The surface covered by the binder was a patch of helices, strand and loops on a bacterial nucleotidyltransferase domain-containing protein, where exposed hydrophobic side chains lay among charged ones. The binder was a nanobody (VHH) of 113 residues. All structures and binding effects described here were computed, and none was tested by experiment.

Target sequence: MKIHGATKTELNKILKRVIDAYQPEKIILFGSYAYGKPDSDSDLDLLIIKKTSDRFIDRWINIRQIVSDPKRSIPFDPIVLTPEEIEERLAMGDQFVEEIIKKGEVLYAA

Starting nanobody: EVQLVESGGGVVQPGGSLRLSCVASRINIGSLIIAWYRQTPGNQRDWLATILPEGSTYYADSVKGRFTVSRDNAKNTVYLQMNSLRPEDTALYYCRDFRNGYWGQGTLVTVSS

Folding the sequences together gives this model.
């Protein structure tokens, strides 16, 4: 799937801020913008893979603070998981995570 | 901190139905990614279903067509409707906020003749 226009501009801003400030291992685009049909209400869905000991909620807060932009019009809702958490969910047979890994578009890899 | 409480388990005959509830406190369940899991003694937890805030649903192949996940924001609850139950569905069932690693006590479902 391709992202165009203002949405791509917003994505590139988010990517630069996250890469520079958070230094994750990988960022994967999933959902409507990756393998669906996005509309005006679609979220920009990112999976950020980061080695960290932070609690899940604290990671989410950090990312939202890093990418905070009062002018952003597109919904943004990141998920931050460690490599170990990815492995655990795959071992449990989590097909939601499996779809992200198999069909998602890798936007950044360290 | 998000607290999720599972309920609705019980004993049913094969072919029967049950509806499990996952009730949130201290946060709006409509903003959460909720997943259902189950566990039998001596085994790891298995993922069953996920529901996203915008309503998209995902199912494990083993339950697709028999189980349905839904959300009622007014009751701050996610449901797992289980139909055509089989003895192999006997397990302790859990719901979990995908963004939060906590496991609750679970709710026991026993399918036996």
């Amino acid at each position: 799937m391709k992202i165009h226009g203002a949405t791509k501009t917003e994505l590139n801003k988010i990517l630069k801020r996250v890469i520079d400030a958070y230094q994750p291992e990988k960022i994967i685009l999933f959902g409507s913008y990756a393998y669906g049909k996005p509309d005006s209400d679609s979220d920009l869905d990112l999976l950020i893979i980061k080695k960290t000991s932070d609690r899940f909620i604290d990671r989410w807060i950090n990312i939202r603070q890093i990418v905070s932009d009062p002018k952003r019009s597109i919904p943004f809702d990141p998920i931050v998981l460690t490599p170990e958490e990815i492995e655990e969910r795959l071992a449990m047979g989590d097909q939601f995570v499996e779809e992200i890994i198999k069909k998602g578009e890798v936007l950044y890899a360290a | 901190e998000v607290q999720l409480v599972e309920s609705g388990g019980g004993v049913v005959q094969p072919g029967g139905s049950l509806r499990l509830s996952c009730v949130a406190s201290r946060i709006n369940i409509g903003s959460l990614i909720i997943a259902w899991y189950r566990q039998t003694p001596g085994n790891q937890r298995d993922w069953l279903a996920t529901i996203l805030p915008e309503g998209s649903t995902y199912y494990a192949d083993s339950v697709k067509g028999r189980f349905t996940v839904s959300r009622d924001n007014a009751k701050n609850t996610v449901y797992l409707q289980m139909n055509s139950l089989r003895p192999e569905d006997t397990a302790l069932y859990y719901c979990r906020d995908f963004r939060n690693g906590y496991w609750g006590q679970g709710t026991l479902v026993t399918v036996s003749s």

Numbering runs sequentially along each chain and follows no antibody scheme. At the start, the binder's CDR2 residues Thr50, Leu52 and Tyr58 gathered around target Phe96, while framework residues Tyr37, Gln44, Trp47 and Trp103 met the target from Ala91 to Gln95. In CDR3, Arg96 lay near target Arg89, Phe98 rested against target Ile79, Leu81, Arg89, Phe96 and Val97, and Arg99 formed a salt bridge with target Asp77. Each variant was built on the working design, the best one so far, and compared with it.

The first variant carried Arg96Tyr in CDR3. Between it and the starting nanobody, the variant was by far the better predicted binder. Arginine had placed a positive charge beside target Arg89, whereas tyrosine packed against that residue and hydrogen-bonded to it, plausibly turning repulsion into attraction. Among other adjustments, binder Tyr37 gained a hydrogen bond to target Asp94, and binder Gln44 lost one to the backbone of target Ala91. This became the working design.

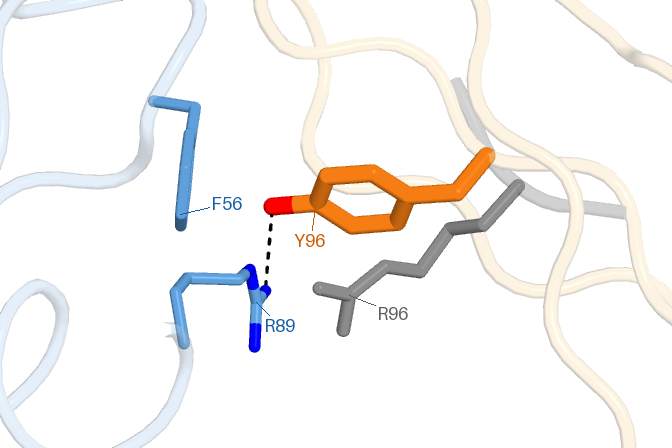
Arg96Tyr beside target Phe56 and Arg89, with the old side chain gray, the new one orange and target residues blue. These views use one predicted model apiece and draw its polar contacts as dashes; the text follows the consensus of the predictions, so the two can differ.

For Leu52Ile in CDR2, the predicted outcome was a loss of affinity. Both isomers lay against target Phe96, so the contacts did not explain the difference. Branching nearer the backbone may have fitted the site less comfortably. Leucine stayed.

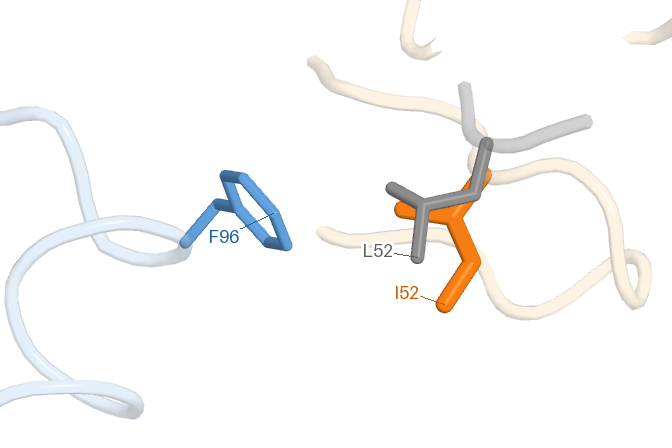
Leu52Ile next to target Phe96.

Tyr58His + Arg99Leu, spanning CDR2 and CDR3, weakened the modelled interface and was set aside. In the working design, Tyr58 touched target Phe96 and Glu99 and hydrogen-bonded to the latter, while Arg99 lay against target Trp60 and paired with Asp77. In the variant the pose shifted. His58 met target Phe30 and Phe96 and hydrogen-bonded to Asp45, and Leu99, unable to form a salt bridge, settled on target Phe56. Neither substitution could be blamed separately.

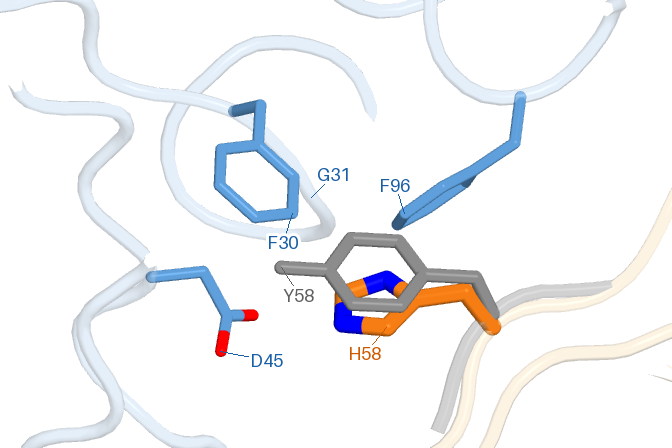
Tyr58His near target Phe30, Asp45 and Phe96, with the old binder laid onto the new pose.

After Asn100Asp in CDR3, the nanobody was expected to bind much more loosely, and the change was dropped. Either side chain only grazed target Phe56 and Ile57, leaving no clear cause among the contacts. Possibly a negative charge next to binder Arg99 disturbed its pairing with target Asp77.

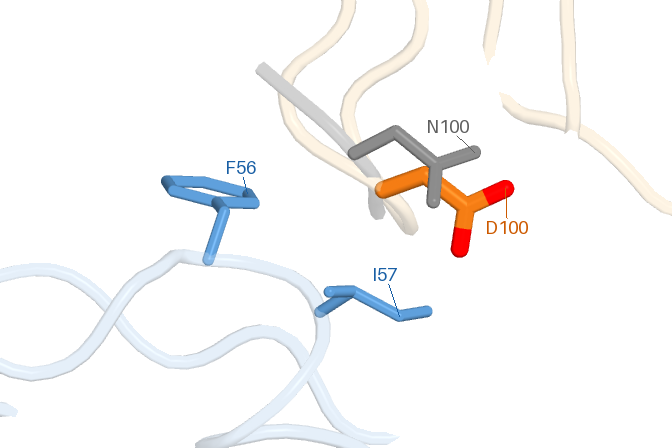
Asn100Asp with target Phe56 and Ile57.

When Leu52Gly was compared with the working design, the prediction strongly favored the working design. Leucine had supplied a nonpolar surface for target Phe96, and with glycine the binder could not be placed reliably. Removing the side chain probably cost that packing and may also have made CDR2 more flexible.

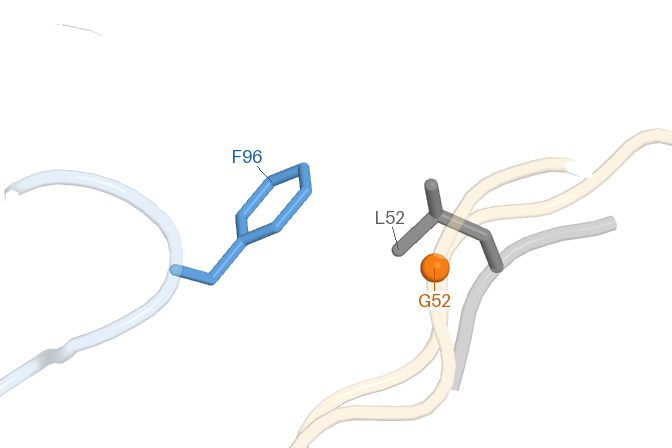
Leu52Gly beside target Phe96.

For Phe98Leu + Arg99Tyr in CDR3, the prediction was a large loss of affinity, and the pair was discarded. Phe98 had covered target Ile79, Phe96 and Val97, and Arg99 had provided the charge opposite target Asp77. The variant had no dependable pose from which to read new contacts. Tyrosine could not preserve a salt bridge, although this comparison alone did not separate the two substitutions.

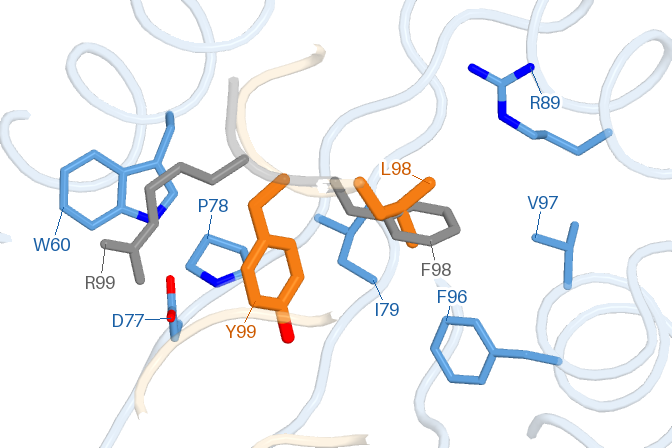
Phe98Leu + Arg99Tyr laid onto the earlier pose, near target Trp60, Asp77, Ile79 and Phe96.

According to the model, Tyr58Arg + Arg99Trp greatly weakened the interface, so it too was left behind. It replaced the ring beside target Phe96 and Glu99 with a cation, and the cation beside target Asp77 with a ring. The binder's placement became uncertain even though its net charge was unchanged, suggesting that the location of each group mattered.

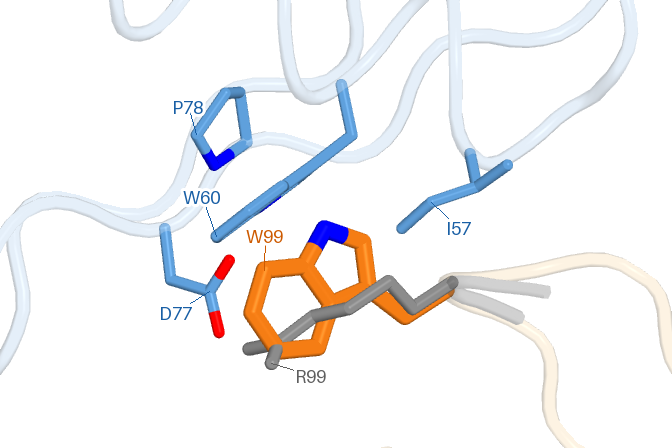
Arg99Trp laid onto the earlier pose, with target Ile57, Trp60, Asp77 and Pro78.

With Arg99Ser alone, binding was expected to be far looser. Serine was too short to reproduce arginine's packing against target Trp60 and had no charge to offer Asp77. No trustworthy pose emerged. This single substitution showed that position 99 mattered in its own right, and arginine stayed.

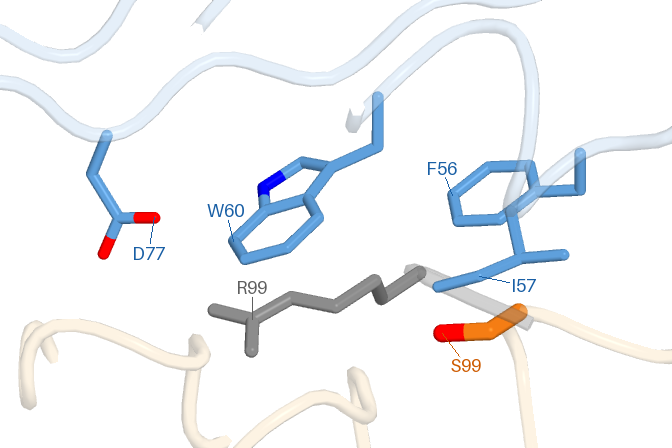
Arg99Ser among target Phe56, Ile57, Trp60 and Asp77.

Between the Arg99Met variant and the working design, the latter was much the better predicted binder. Methionine retained a long, flexible side chain, yet the model again could not settle on a placement. Length was apparently insufficient, which pointed to the positive charge facing target Asp77.

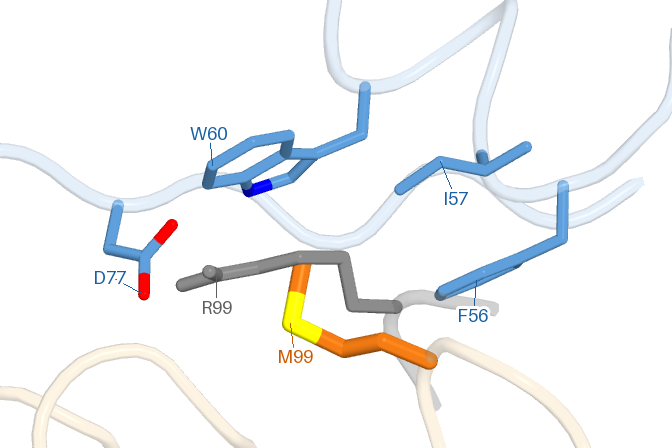
Arg99Met with target Phe56, Ile57, Trp60 and Asp77.

For Phe98Leu + Asn100Gly, the computed outcome was a gain of affinity, and both entered the working design. Leu98 kept the contact with target Phe96 but gave up those with Ile79 and Val97, while Gly100 only brushed target Phe56. Binder Gln44 regained its hydrogen bond to the backbone of target Ala91. Smaller residues may have let CDR3 seat more easily, though neither could take the credit alone. Since Leu98 was acceptable here, Arg99Tyr looked the likelier source of trouble in the earlier pair.

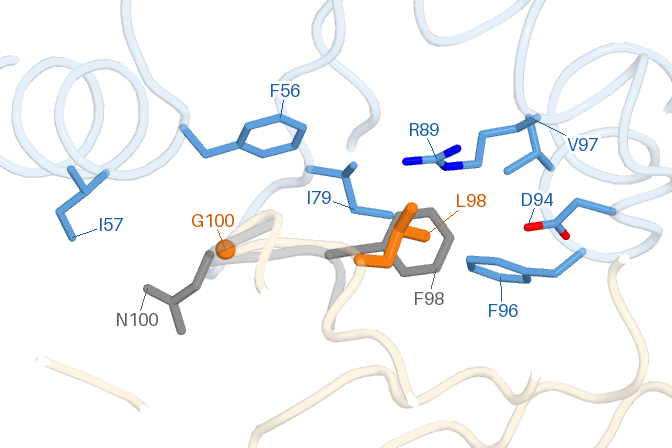
Phe98Leu + Asn100Gly near target Phe56, Ile79, Arg89, Phe96 and Val97.

The model indicated that Leu98Ser weakened the interface severely, and leucine was retained. It had rested on target Phe96, whereas serine scarcely reached target Ile79 and Arg89. A small polar group presumably left uncovered a hydrophobic patch that either leucine or phenylalanine could shield.

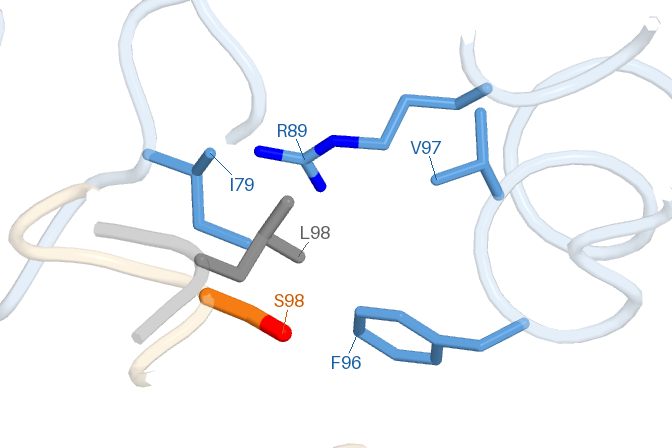
Leu98Ser among target Ile79, Arg89, Phe96 and Val97.

After Thr50Lys + Arg99Ser, in CDR2 and CDR3, much looser binding was predicted, and neither was kept. Thr50 had touched target Phe96, and Arg99 had held target Asp77 by both side chain and backbone. The variant adopted a different pose, with Lys50 forming salt bridges to target Asp43, Asp45 and Asp77, and Ser99 meeting target Phe56 and Arg89. The new ion pairs evidently did not make up for the arrangement that was lost.

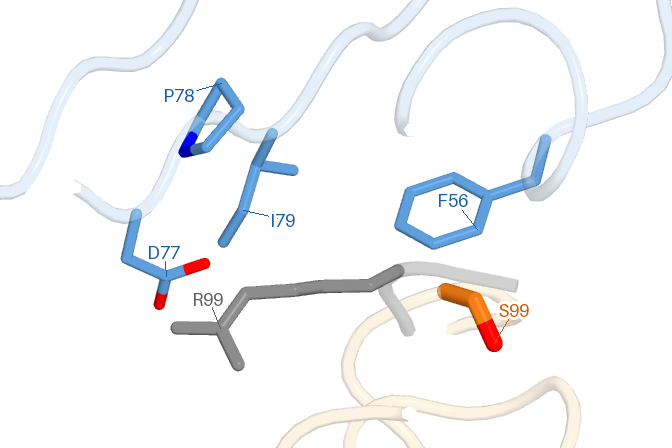
Arg99Ser with target Phe56, Asp77, Pro78 and Ile79.

Set against the working design, Arg99Ile was by far the poorer predicted binder and was dropped. The branched hydrocarbon could replace neither the salt bridge to target Asp77 nor the hydrogen bond to its backbone. As with methionine, no reliable pose was found.

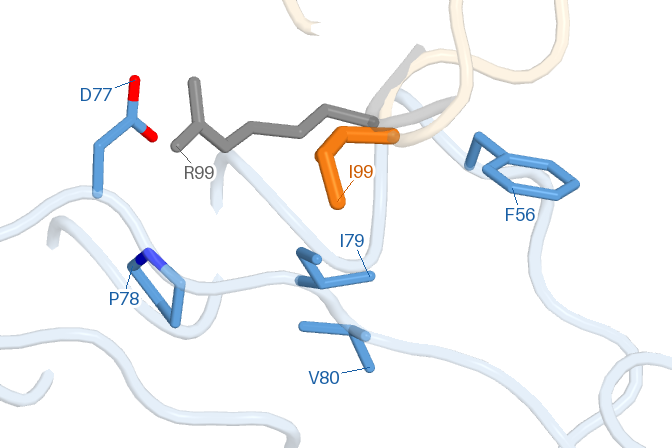
Arg99Ile laid onto the earlier pose, near target Phe56, Asp77 and Ile79.

For the reversion Tyr96Arg, the predicted result was a large drop in affinity. Tyrosine's packing and hydrogen bond with target Arg89 disappeared, and the binder took another pose, in which Arg96 paired with target Asp77. This fitted the idea that a cation was unwelcome beside target Arg89. Tyrosine stayed.

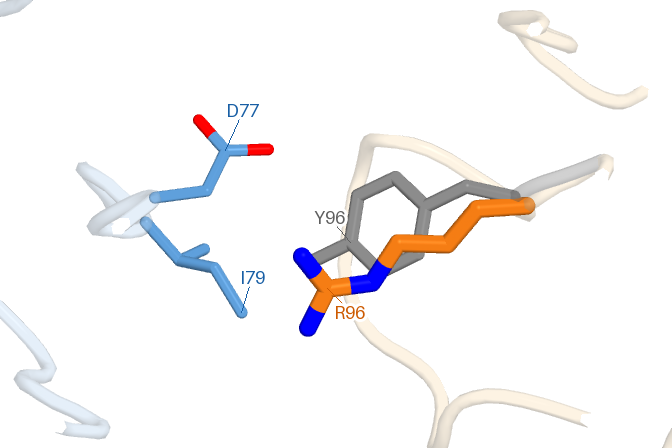
Tyr96Arg near target Asp77 and Ile79, with the old binder laid onto the new pose.

In the model, Tyr59Leu + Tyr96Met weakened the interface, and the pair was not adopted. Position 59 in CDR2 only skimmed target Gln95 with either residue. Met96 made glancing contact with target Phe56 and Arg89, without tyrosine's hydrogen bond or close packing. That made position 96 the more plausible cause, although its effect was not isolated.

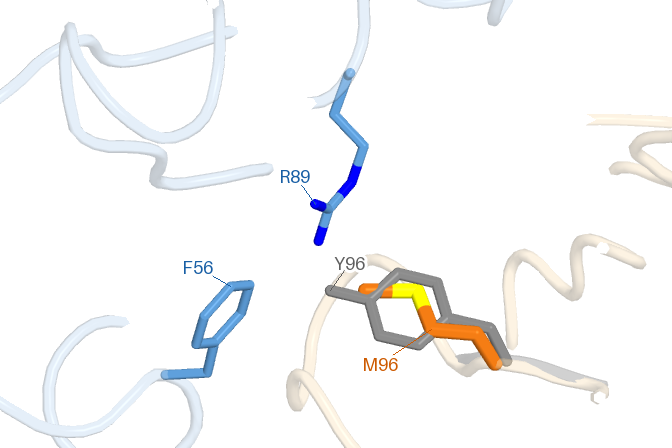
Tyr96Met beside target Phe56 and Arg89.

After Tyr58Leu in CDR2, the nanobody was expected to bind far less tightly, so tyrosine remained. It had lain against target Phe96 and Glu99 and hydrogen-bonded to the glutamate, whereas the leucine variant could not be positioned with confidence. Hydrophobicity alone seemed inadequate at a site suited to a ring with a polar tip.

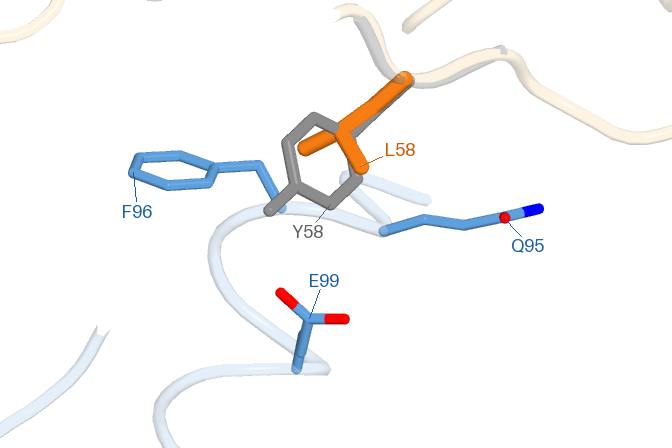
Tyr58Leu laid onto the earlier pose, with target Gln95, Phe96 and Glu99.

Of the working design and the Ser31Tyr + Arg99Lys variant, the better predicted binder was the variant, and both substitutions were carried forward. Position 31 in CDR1 stayed at the fringe of target Asp77. Lys99 lost arginine's hydrogen bond to the backbone of that aspartate, but kept the salt bridge and leaned on target Ile79. Target Arg89 also gained a hydrogen bond from binder Tyr37 and packing from binder Leu98. The credit could not be divided, but lysine was the only replacement tried at 99 that conserved the charge.

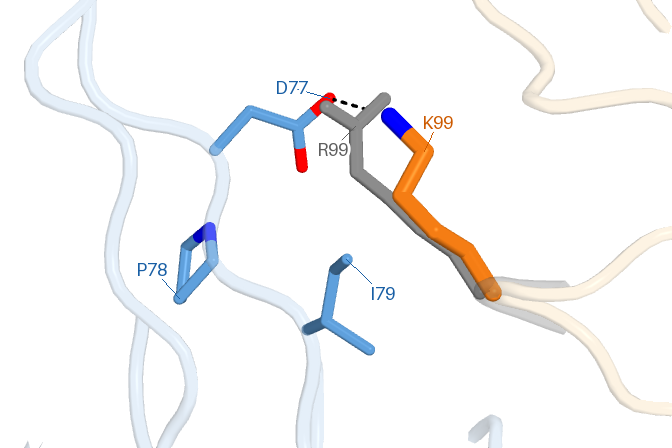
Arg99Lys with target Asp77, Pro78 and Ile79.

For Tyr102Leu in CDR3, the prediction was a gain of affinity, and it joined the working design. Neither residue made a consistent contact with the target, so no direct interaction explained the gain. Binder Leu98 now reached target Val97, suggesting an indirect effect on the shape of the loop.

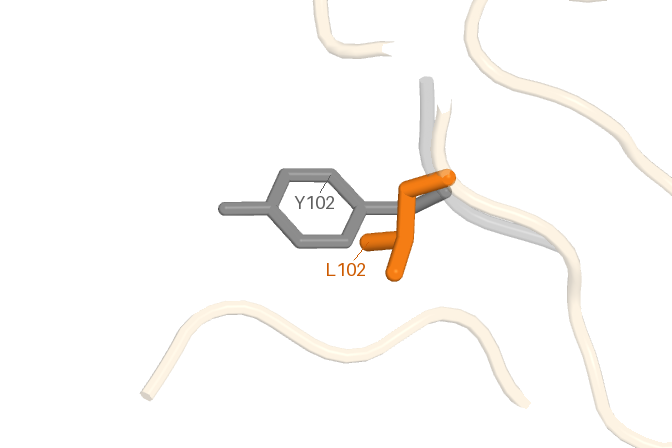
Tyr102Leu, with no target residue close enough to be drawn.

Gly101Arg, also in CDR3, greatly weakened the modelled interface and was not kept. Glycine had only just touched target Phe56, and with arginine the pose became uncertain. The loop may have needed glycine's backbone freedom, or lacked room for a long, charged side chain.

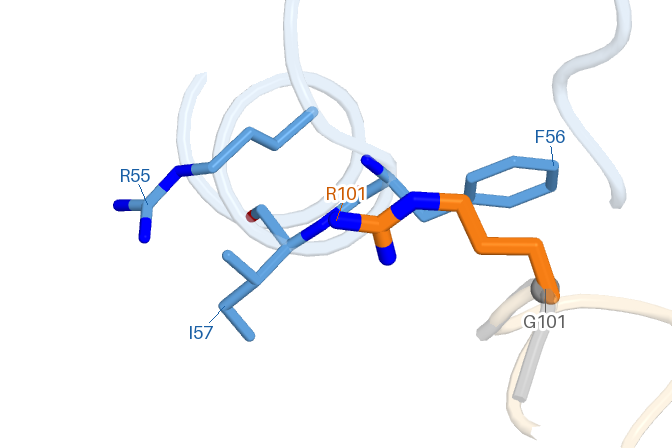
Gly101Arg laid onto the earlier pose, near target Arg55, Phe56 and Ile57.

The best design overall carried Ser31Tyr + Arg96Tyr + Phe98Leu + Arg99Lys + Asn100Gly + Tyr102Leu. It was predicted to bind far better than the starting nanobody, and its interface was modelled with confidence.

Final nanobody: EVQLVESGGGVVQPGGSLRLSCVASRINIGYLIIAWYRQTPGNQRDWLATILPEGSTYYADSVKGRFTVSRDNAKNTVYLQMNSLRPEDTALYYCYDLKGGLWGQGTLVTVSS

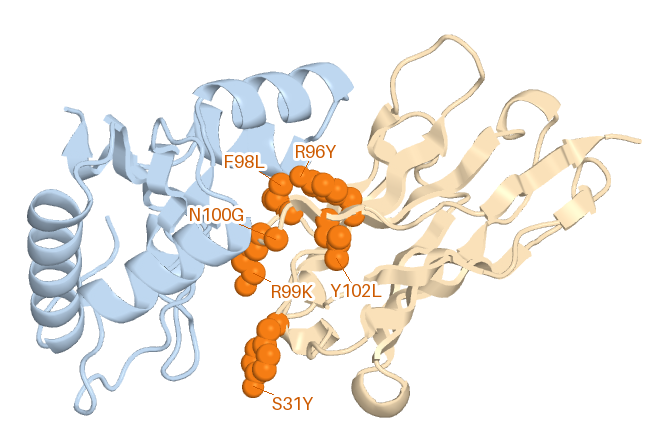
The whole final complex, with the target pale blue, the binder pale orange and side chains that differ from the start as orange spheres.

Taken together, the predictions favored a binder that surrounded target Phe96 with Ile33, Thr50, Leu52, Tyr58 and Leu98. Position 52 did best with leucine, position 98 with a hydrophobic side chain, and position 58 with a tyrosine that also hydrogen-bonded to target Glu99. Beside this cluster, they favored tyrosine at binder position 96 against target Arg89, and lysine or arginine at 99 opposite target Asp77. Framework residues Tyr37, Gln44 and Trp47, which were never varied, completed the interface along target Arg89 and Ala91 to Gln95.

The changes to avoid, by the same predictions, were a positive charge at binder position 96, a neutral residue at 99, very small side chains at 52 or 98, aspartate at 100 and arginine at 101.